# Changes to a minibinder against Sphingomonas NlpE

The target was the copper resistance protein NlpE from Sphingomonas.

Target sequence: MIRPGLMLAALLMAPAPAMAEPQGLPGHYYLSGMTEVGSELLLRGDGRYRWMLAYGALDLAVEGSWTRSGDMLTLVADPGTLAEDGMESIFARMVLRIEHDGALVPTENLRGAYRKAP

Starting binder sequence: MSRDIIAQFIQIGINLVERILKKAKENGGKLSPEEIKKAEEIKKLLTEAHDKVENNGDKKEIIELLEKGKKLADPKYDKYFNALIQMVKDA

A model of the two together, with the target as the first chain:
């Protein structure tokens, strides 16, 4: 339950600090370690993300908001934007482990690691 | 590592079918009995394909299971099945 007035404003602005961490996480990442599967993850400094996955004629795309807690990155699709019976719905919430070298490793559904372009 | 990637893509399909079936039962049966039966058969075929992939099964048999699943599924899933079948062929 959202508390009146002040907490609603705080909820809209927090957790903005993690979303406004431009030197660490924000960037354009490419999936490596899944041969013939192309996937890209764009993390924006404003806390928005875009994600896509391509293999042959299969193309999936999800966008939403990201947050960080410790070494875990969480991506959540914008509410109501994905059909529940669509393949994209499996990726409506993604959790990735942030490695020391900056790689983002999916905790489920995908193998490999997302790495920033050179 | 191709078989590990194929197994993960099959598991994605299994997870989707399980979500569809679970929601159909929770929401008062939005799927007809016939649609539920098809979904259960698709899950069975994907599970068999997954098991064969994990146990180094024959590529031709895996492709046959996936082709059967594709025929039963709504055409909107054709791209998923085609991608998966191609992964198996390329493995």

All structures here are computer models of the binder with its target, and every binding outcome is a prediction drawn from them, not a measurement.

Mutant 1. Tyr77→Gly, in the binder's fourth helix, lowered predicted affinity relative to the starting design. The tyrosine had hydrogen-bonded to the backbone of target Asp85 and rested against target Met87, whereas the mutant could not be placed on the target with confidence. Glycine has no side chain to do either job and tends to destabilize helices, and either effect could have contributed.

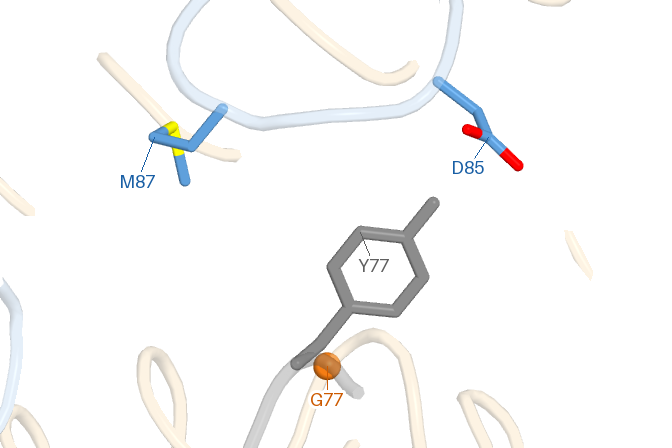
Tyr77→Gly near target Asp85 and Met87, with the old side chain in gray, the new residue in orange and target residues in blue. In every panel, a dashed line is a polar contact in that particular model; a bond that most other predictions lack is treated as absent in the text.

Mutant 2. With Phe9→Met in the first helix and Lys79→Leu in the fourth, predicted affinity was lower than for the starting design. Phe9 had lain against target Met34 and Leu53, and Lys79 against target Ala57. No reliable binding arrangement emerged for the mutant, so the new side chains' contacts were unknown, and the loss could not be assigned to either change.

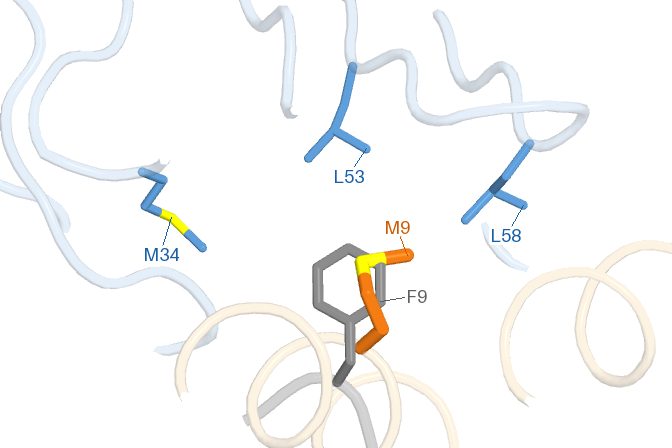
Phe9→Met beside target Met34, Leu53 and Leu58.

Mutant 3. Leu16→Arg, in the first helix, gave lower predicted affinity. The leucine had nestled against target Asp85, Met87 and Ile90, where a loop runs into a short helix. The mutant's position on the target was uncertain, but a long, charged side chain was probably a poor match for the nonpolar surfaces of Met87 and Ile90, even with an aspartate nearby.

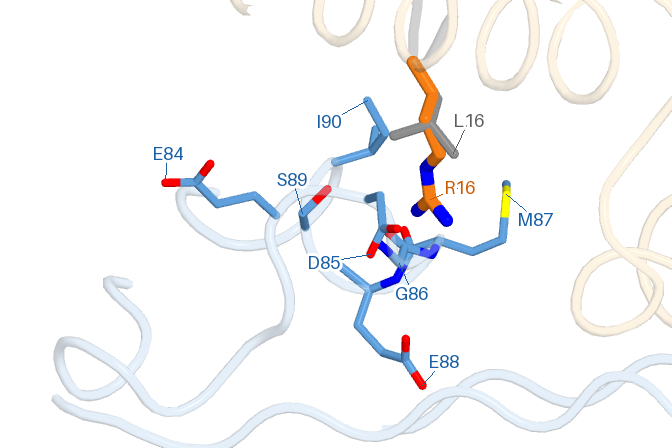
Leu16→Arg, overlaid on the earlier design's pose, with target residues Glu84 through Ile90.

Mutant 4. Predicted affinity fell with Ala83→Arg in the fourth helix. The alanine had only grazed target Tyr55 and Leu58, and the arginine mutant found no well-defined position on the target. The helix may have passed too close to the target here to leave room for a large, charged residue. The starting design remained the running best.

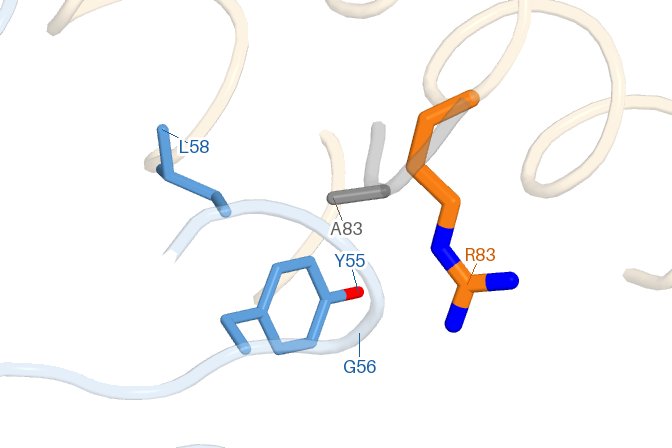
Ala83→Arg next to target Tyr55, Gly56 and Leu58.

Mutant 5. Arg19→Gln, in the first helix, raised predicted affinity. The arginine had hydrogen-bonded to target Ser89, including its backbone. Glutamine kept a bond to Ser89 and made another to the backbone of target Glu84. A shorter side chain without a positive charge may have suited this polar edge better, although the contacts alone did not establish why. This mutant became the running best.

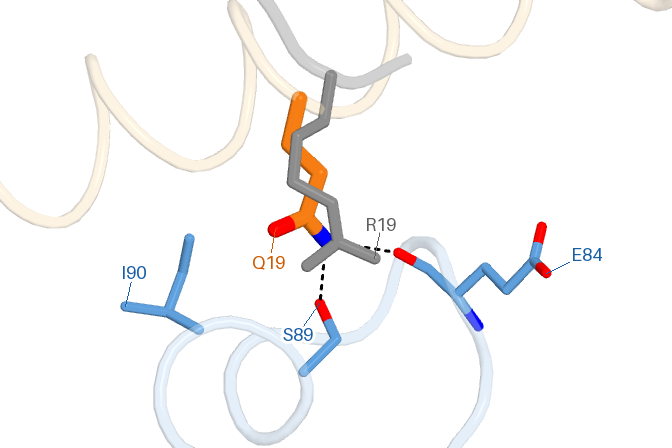
Arg19→Gln with target Glu84, Ser89 and Ile90.

Mutant 6. Leu16→Glu left predicted affinity far lower than that of the running best. Leucine had covered target Asp85, Gly86, Met87 and Ile90, while the glutamate version yielded no trustworthy complex. Burying a carboxylate against nonpolar groups is costly, and repulsion from target Glu84 and Asp85 could have added to the penalty.

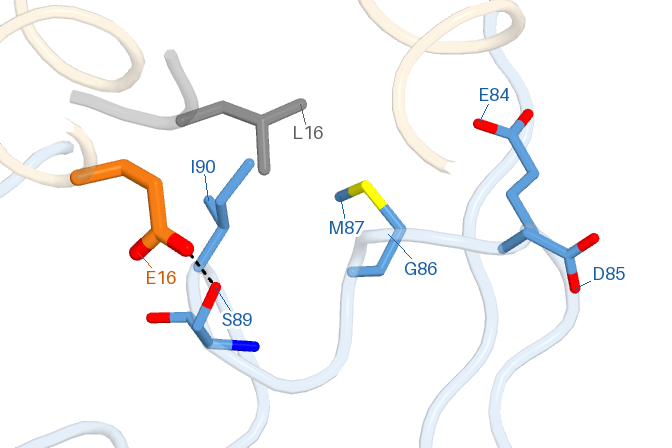
Leu16→Glu among target Glu84, Asp85, Gly86, Met87, Ser89 and Ile90.

Mutant 7. Predicted affinity was lower after Lys76→Ala in the fourth helix. The lysine had formed a salt bridge with target Asp85, and alanine made no lasting contact with the target. The result suggested that a positive partner for this acidic loop was worth keeping.

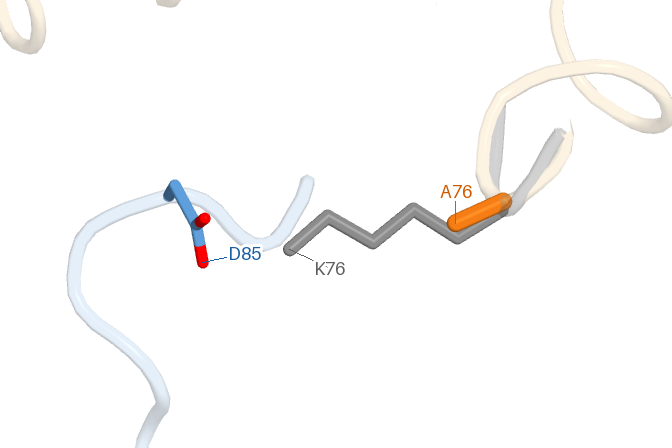
Lys76→Ala opposite target Asp85.

Mutant 8. Gln8→Met, in the first helix, gave higher predicted affinity. Glutamine had hydrogen-bonded to the backbone of target Asn109 and leaned on Asn109 and Arg111. Methionine instead lay against target Met34, Leu110 and Arg111. Elsewhere, binder Met1 lost contact with target Glu36, and binder Phe9 with target Met34. A flexible, nonpolar side chain reaching across two target loops apparently outweighed these losses and the missing hydrogen bond. The change was carried forward alongside Gln19.

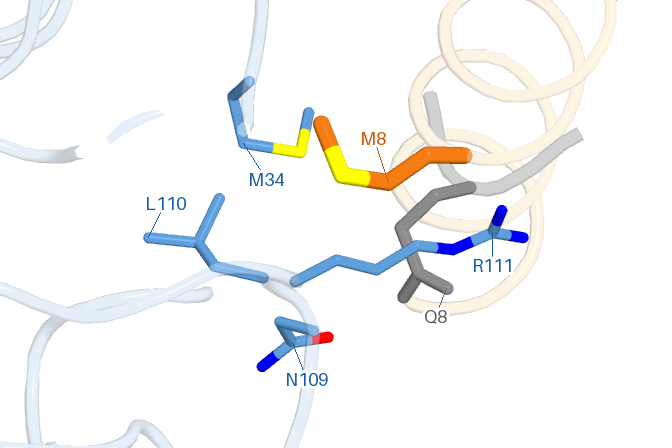
Gln8→Met with target Met34, Asn109, Leu110 and Arg111.

Mutant 9. Leu16→Trp sent predicted affinity far lower. In the running best, leucine touched target Gly86 and Met87, but tryptophan retained only Met87. Binder Ile20 also came away from target Asp85, while binder Ile5 picked up target Val37. The broad double ring probably fitted this site badly and shifted the helix, so nonpolar character alone did not seem to be enough.

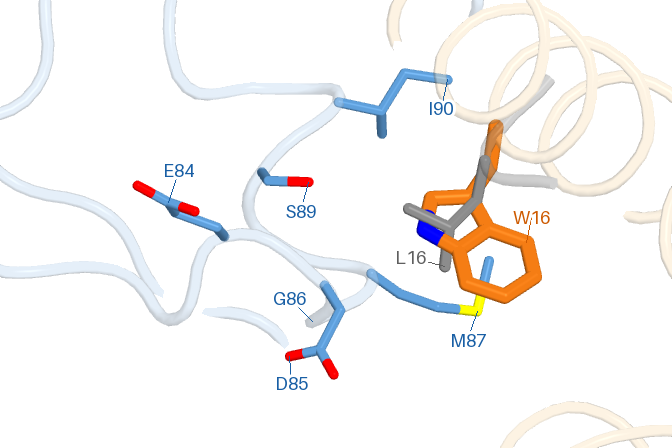
Leu16→Trp beside target Glu84 through Met87, Ser89 and Ile90.

Mutant 10. Ile5→Pro and Phe9→Ile, both in the first helix, together raised predicted affinity. Proline kept the contact that Ile5 had made with target Met34. Phe9 had by now been touching target Val37, Leu53 and Leu58, of which the smaller isoleucine kept only Leu58. New contacts appeared between binder Asp4 and target Met34, binder Met8 and target Val37, and binder Tyr80 and target Leu58. The more compact pair may have let neighboring residues settle closer, and proline is usually better tolerated near the start of a helix than in its middle. Neither change was tested alone, so they shared the credit, and both entered the running best.

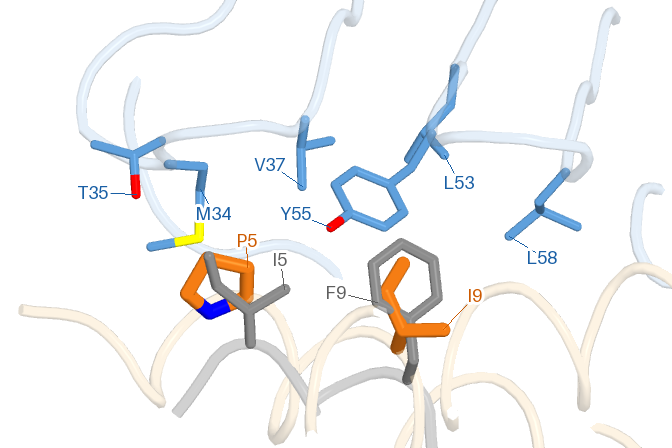
Ile5→Pro and Phe9→Ile with target Met34, Thr35, Val37, Leu53, Tyr55 and Leu58.

Mutant 11. Predicted affinity was higher with Met87→Lys in the binder's fourth helix. The methionine had rested on target Tyr55, and lysine preserved that contact while adding a salt bridge to target Glu36. Binder Pro5 also gained contact with target Tyr55, and binder Ala83 with target Gly56. Lysine plausibly served two purposes, its carbon chain lying against the tyrosine and its charged tip reaching the glutamate. This became the running best.

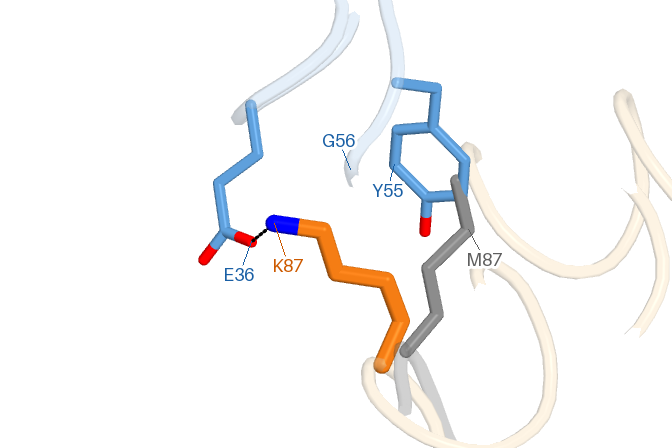
Binder Met87→Lys with target Glu36, Tyr55 and Gly56.

Mutant 12. Met1→Pro left predicted affinity essentially unchanged. Neither residue, in the loop at the binder's amino terminus, held a persistent contact with the target, which probably explained the indifference. The change was not kept.

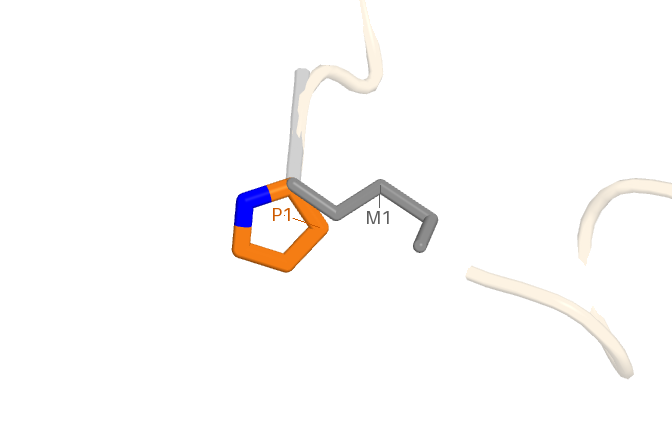
Met1→Pro, with no target residue near enough to be drawn.

Mutant 13. For Leu16→Tyr, predicted affinity was about level with the running best. Tyrosine reproduced leucine's contacts with target Asp85, Gly86, Met87 and Ile90 and added a hydrogen bond to the Asp85 backbone. Binder Ile9 gained target Leu53 and binder Ile12 gained target Ile90, while binder Pro5 lost target Val37 and binder Ile20 lost target Asp85. These gains and losses may have canceled. Unlike tryptophan, the narrower ring seemed able to cover the whole patch, and it brought no charge as arginine and glutamate had. Leucine was retained.

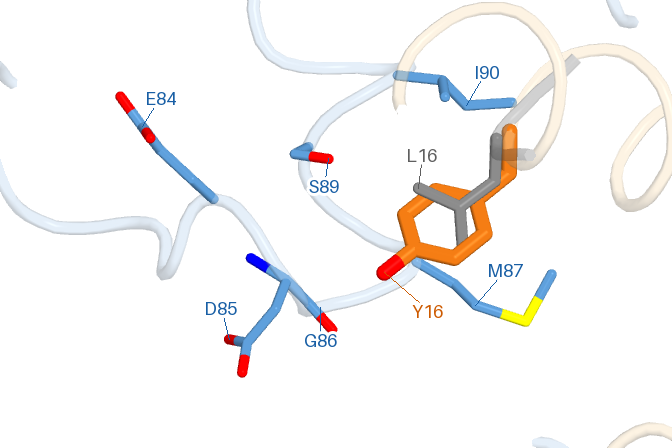
Leu16→Tyr among target Glu84, Asp85, Gly86, Met87, Ser89 and Ile90.

Mutant 14. Gln86→Glu, in the fourth helix, made no real difference to predicted affinity. Glutamine had no stable contact with the target, and glutamate merely brushed target Gly56 and Ala57. The added charge presumably stayed exposed to water at the rim of the interface. The running best stood.

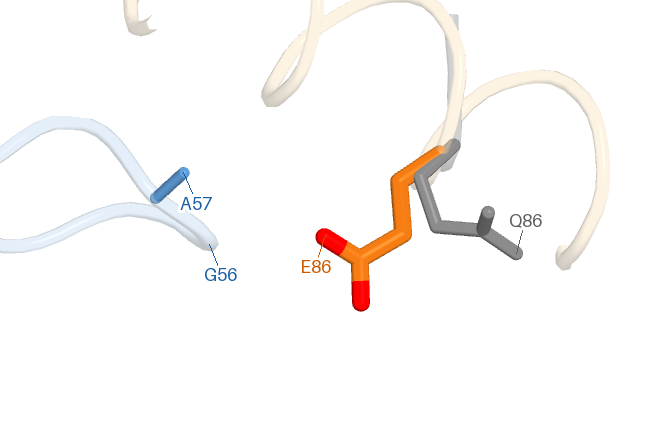
Gln86→Glu near target Gly56 and Ala57.

Mutant 15. Predicted affinity held steady with Tyr80→Phe in the fourth helix. Tyrosine had touched target Leu58 and Met87, and phenylalanine kept only Met87. Binder Ile12 gained contact with target Ile90, while binder Ala83 lost target Tyr55. The hydroxyl therefore seemed dispensable when the ring remained, but the change offered no advantage and was dropped.

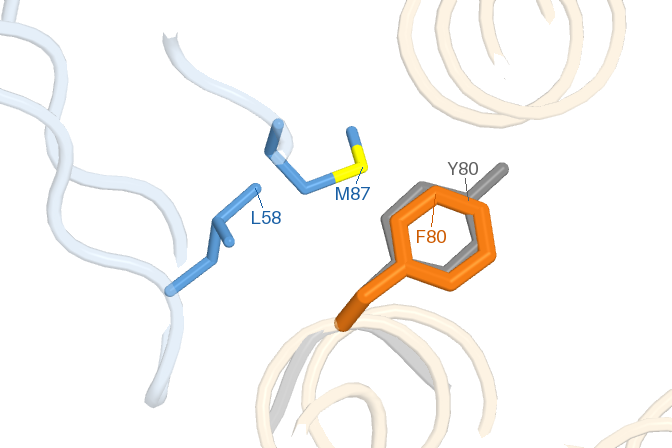
Tyr80→Phe with target Leu58 and Met87.

Mutant 16. Gln19→Glu combined with Gln86→Glu gave much the same predicted affinity as the running best. Position 19 gave up its hydrogen bonds to target Ser89 and the Glu84 backbone, leaving only a faint touch on target Ile90. Position 86 had no consistent target contact before or after. Since Gln86→Glu alone had been neutral, the bonds made by Gln19 appeared not to be essential, and the gain in mutant 5 may have owed more to removing arginine. Neither change was kept.

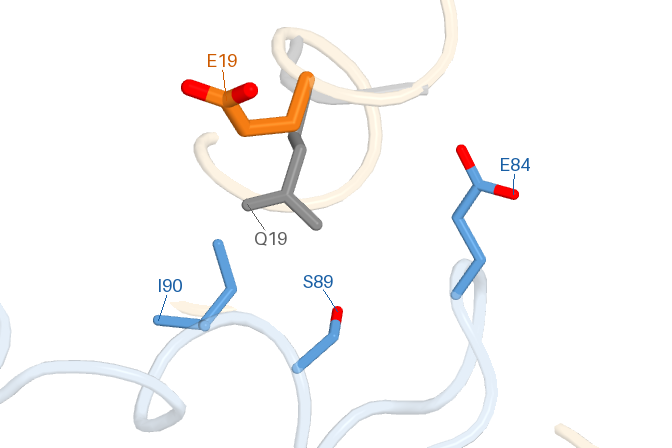
Gln19→Glu with target Glu84, Ser89 and Ile90.

The best design overall was mutant 11, which carried Ile5→Pro, Gln8→Met, Phe9→Ile, Arg19→Gln and Met87→Lys. Its predicted affinity was far higher than that of the starting design, and its interface was modeled with confidence.

Final binder sequence: MSRDPIAMIIQIGINLVEQILKKAKENGGKLSPEEIKKAEEIKKLLTEAHDKVENNGDKKEIIELLEKGKKLADPKYDKYFNALIQKVKDA

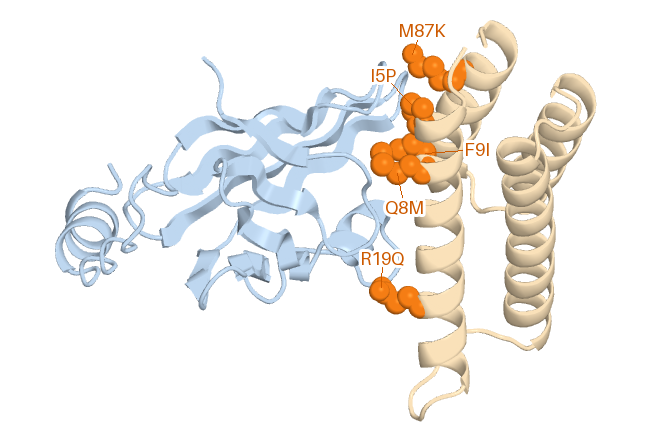
The whole final complex, with the target in pale blue, the binder in pale orange and the side chains that differ from the start as orange spheres.

Taken together, the predictions favored a binder that covered two largely nonpolar areas of NlpE with its first and fourth helices. At the first, around target Met87 and Ile90, binder position 16 needed an uncharged side chain of suitable shape, with leucine and tyrosine doing equally well. Beside it, the models favored keeping Tyr77 and accepted either tyrosine or phenylalanine at binder position 80. At the second, around target Met34, Val37, Tyr55 and Leu110, they favored methionine at binder position 8, the compact Pro5 and Ile9 as a pair, and the small Ala83.

Around these areas, the predictions favored lysines facing target acids, with binder Lys76 at Asp85 and binder Lys87 at Glu36. The final model also paired binder Lys23 with target Glu84, and binder Asp4 and Glu54 with target Arg111, though those salt bridges were never tested. Glutamine was preferred to arginine at binder position 19, while positions 1 and 86 mattered little in the changes tried. What the predictions disfavored in the binder was stripping the side chain from position 76 or 77, putting arginine at 83, combining Met9 with Leu79, and placing a charge or a tryptophan at 16.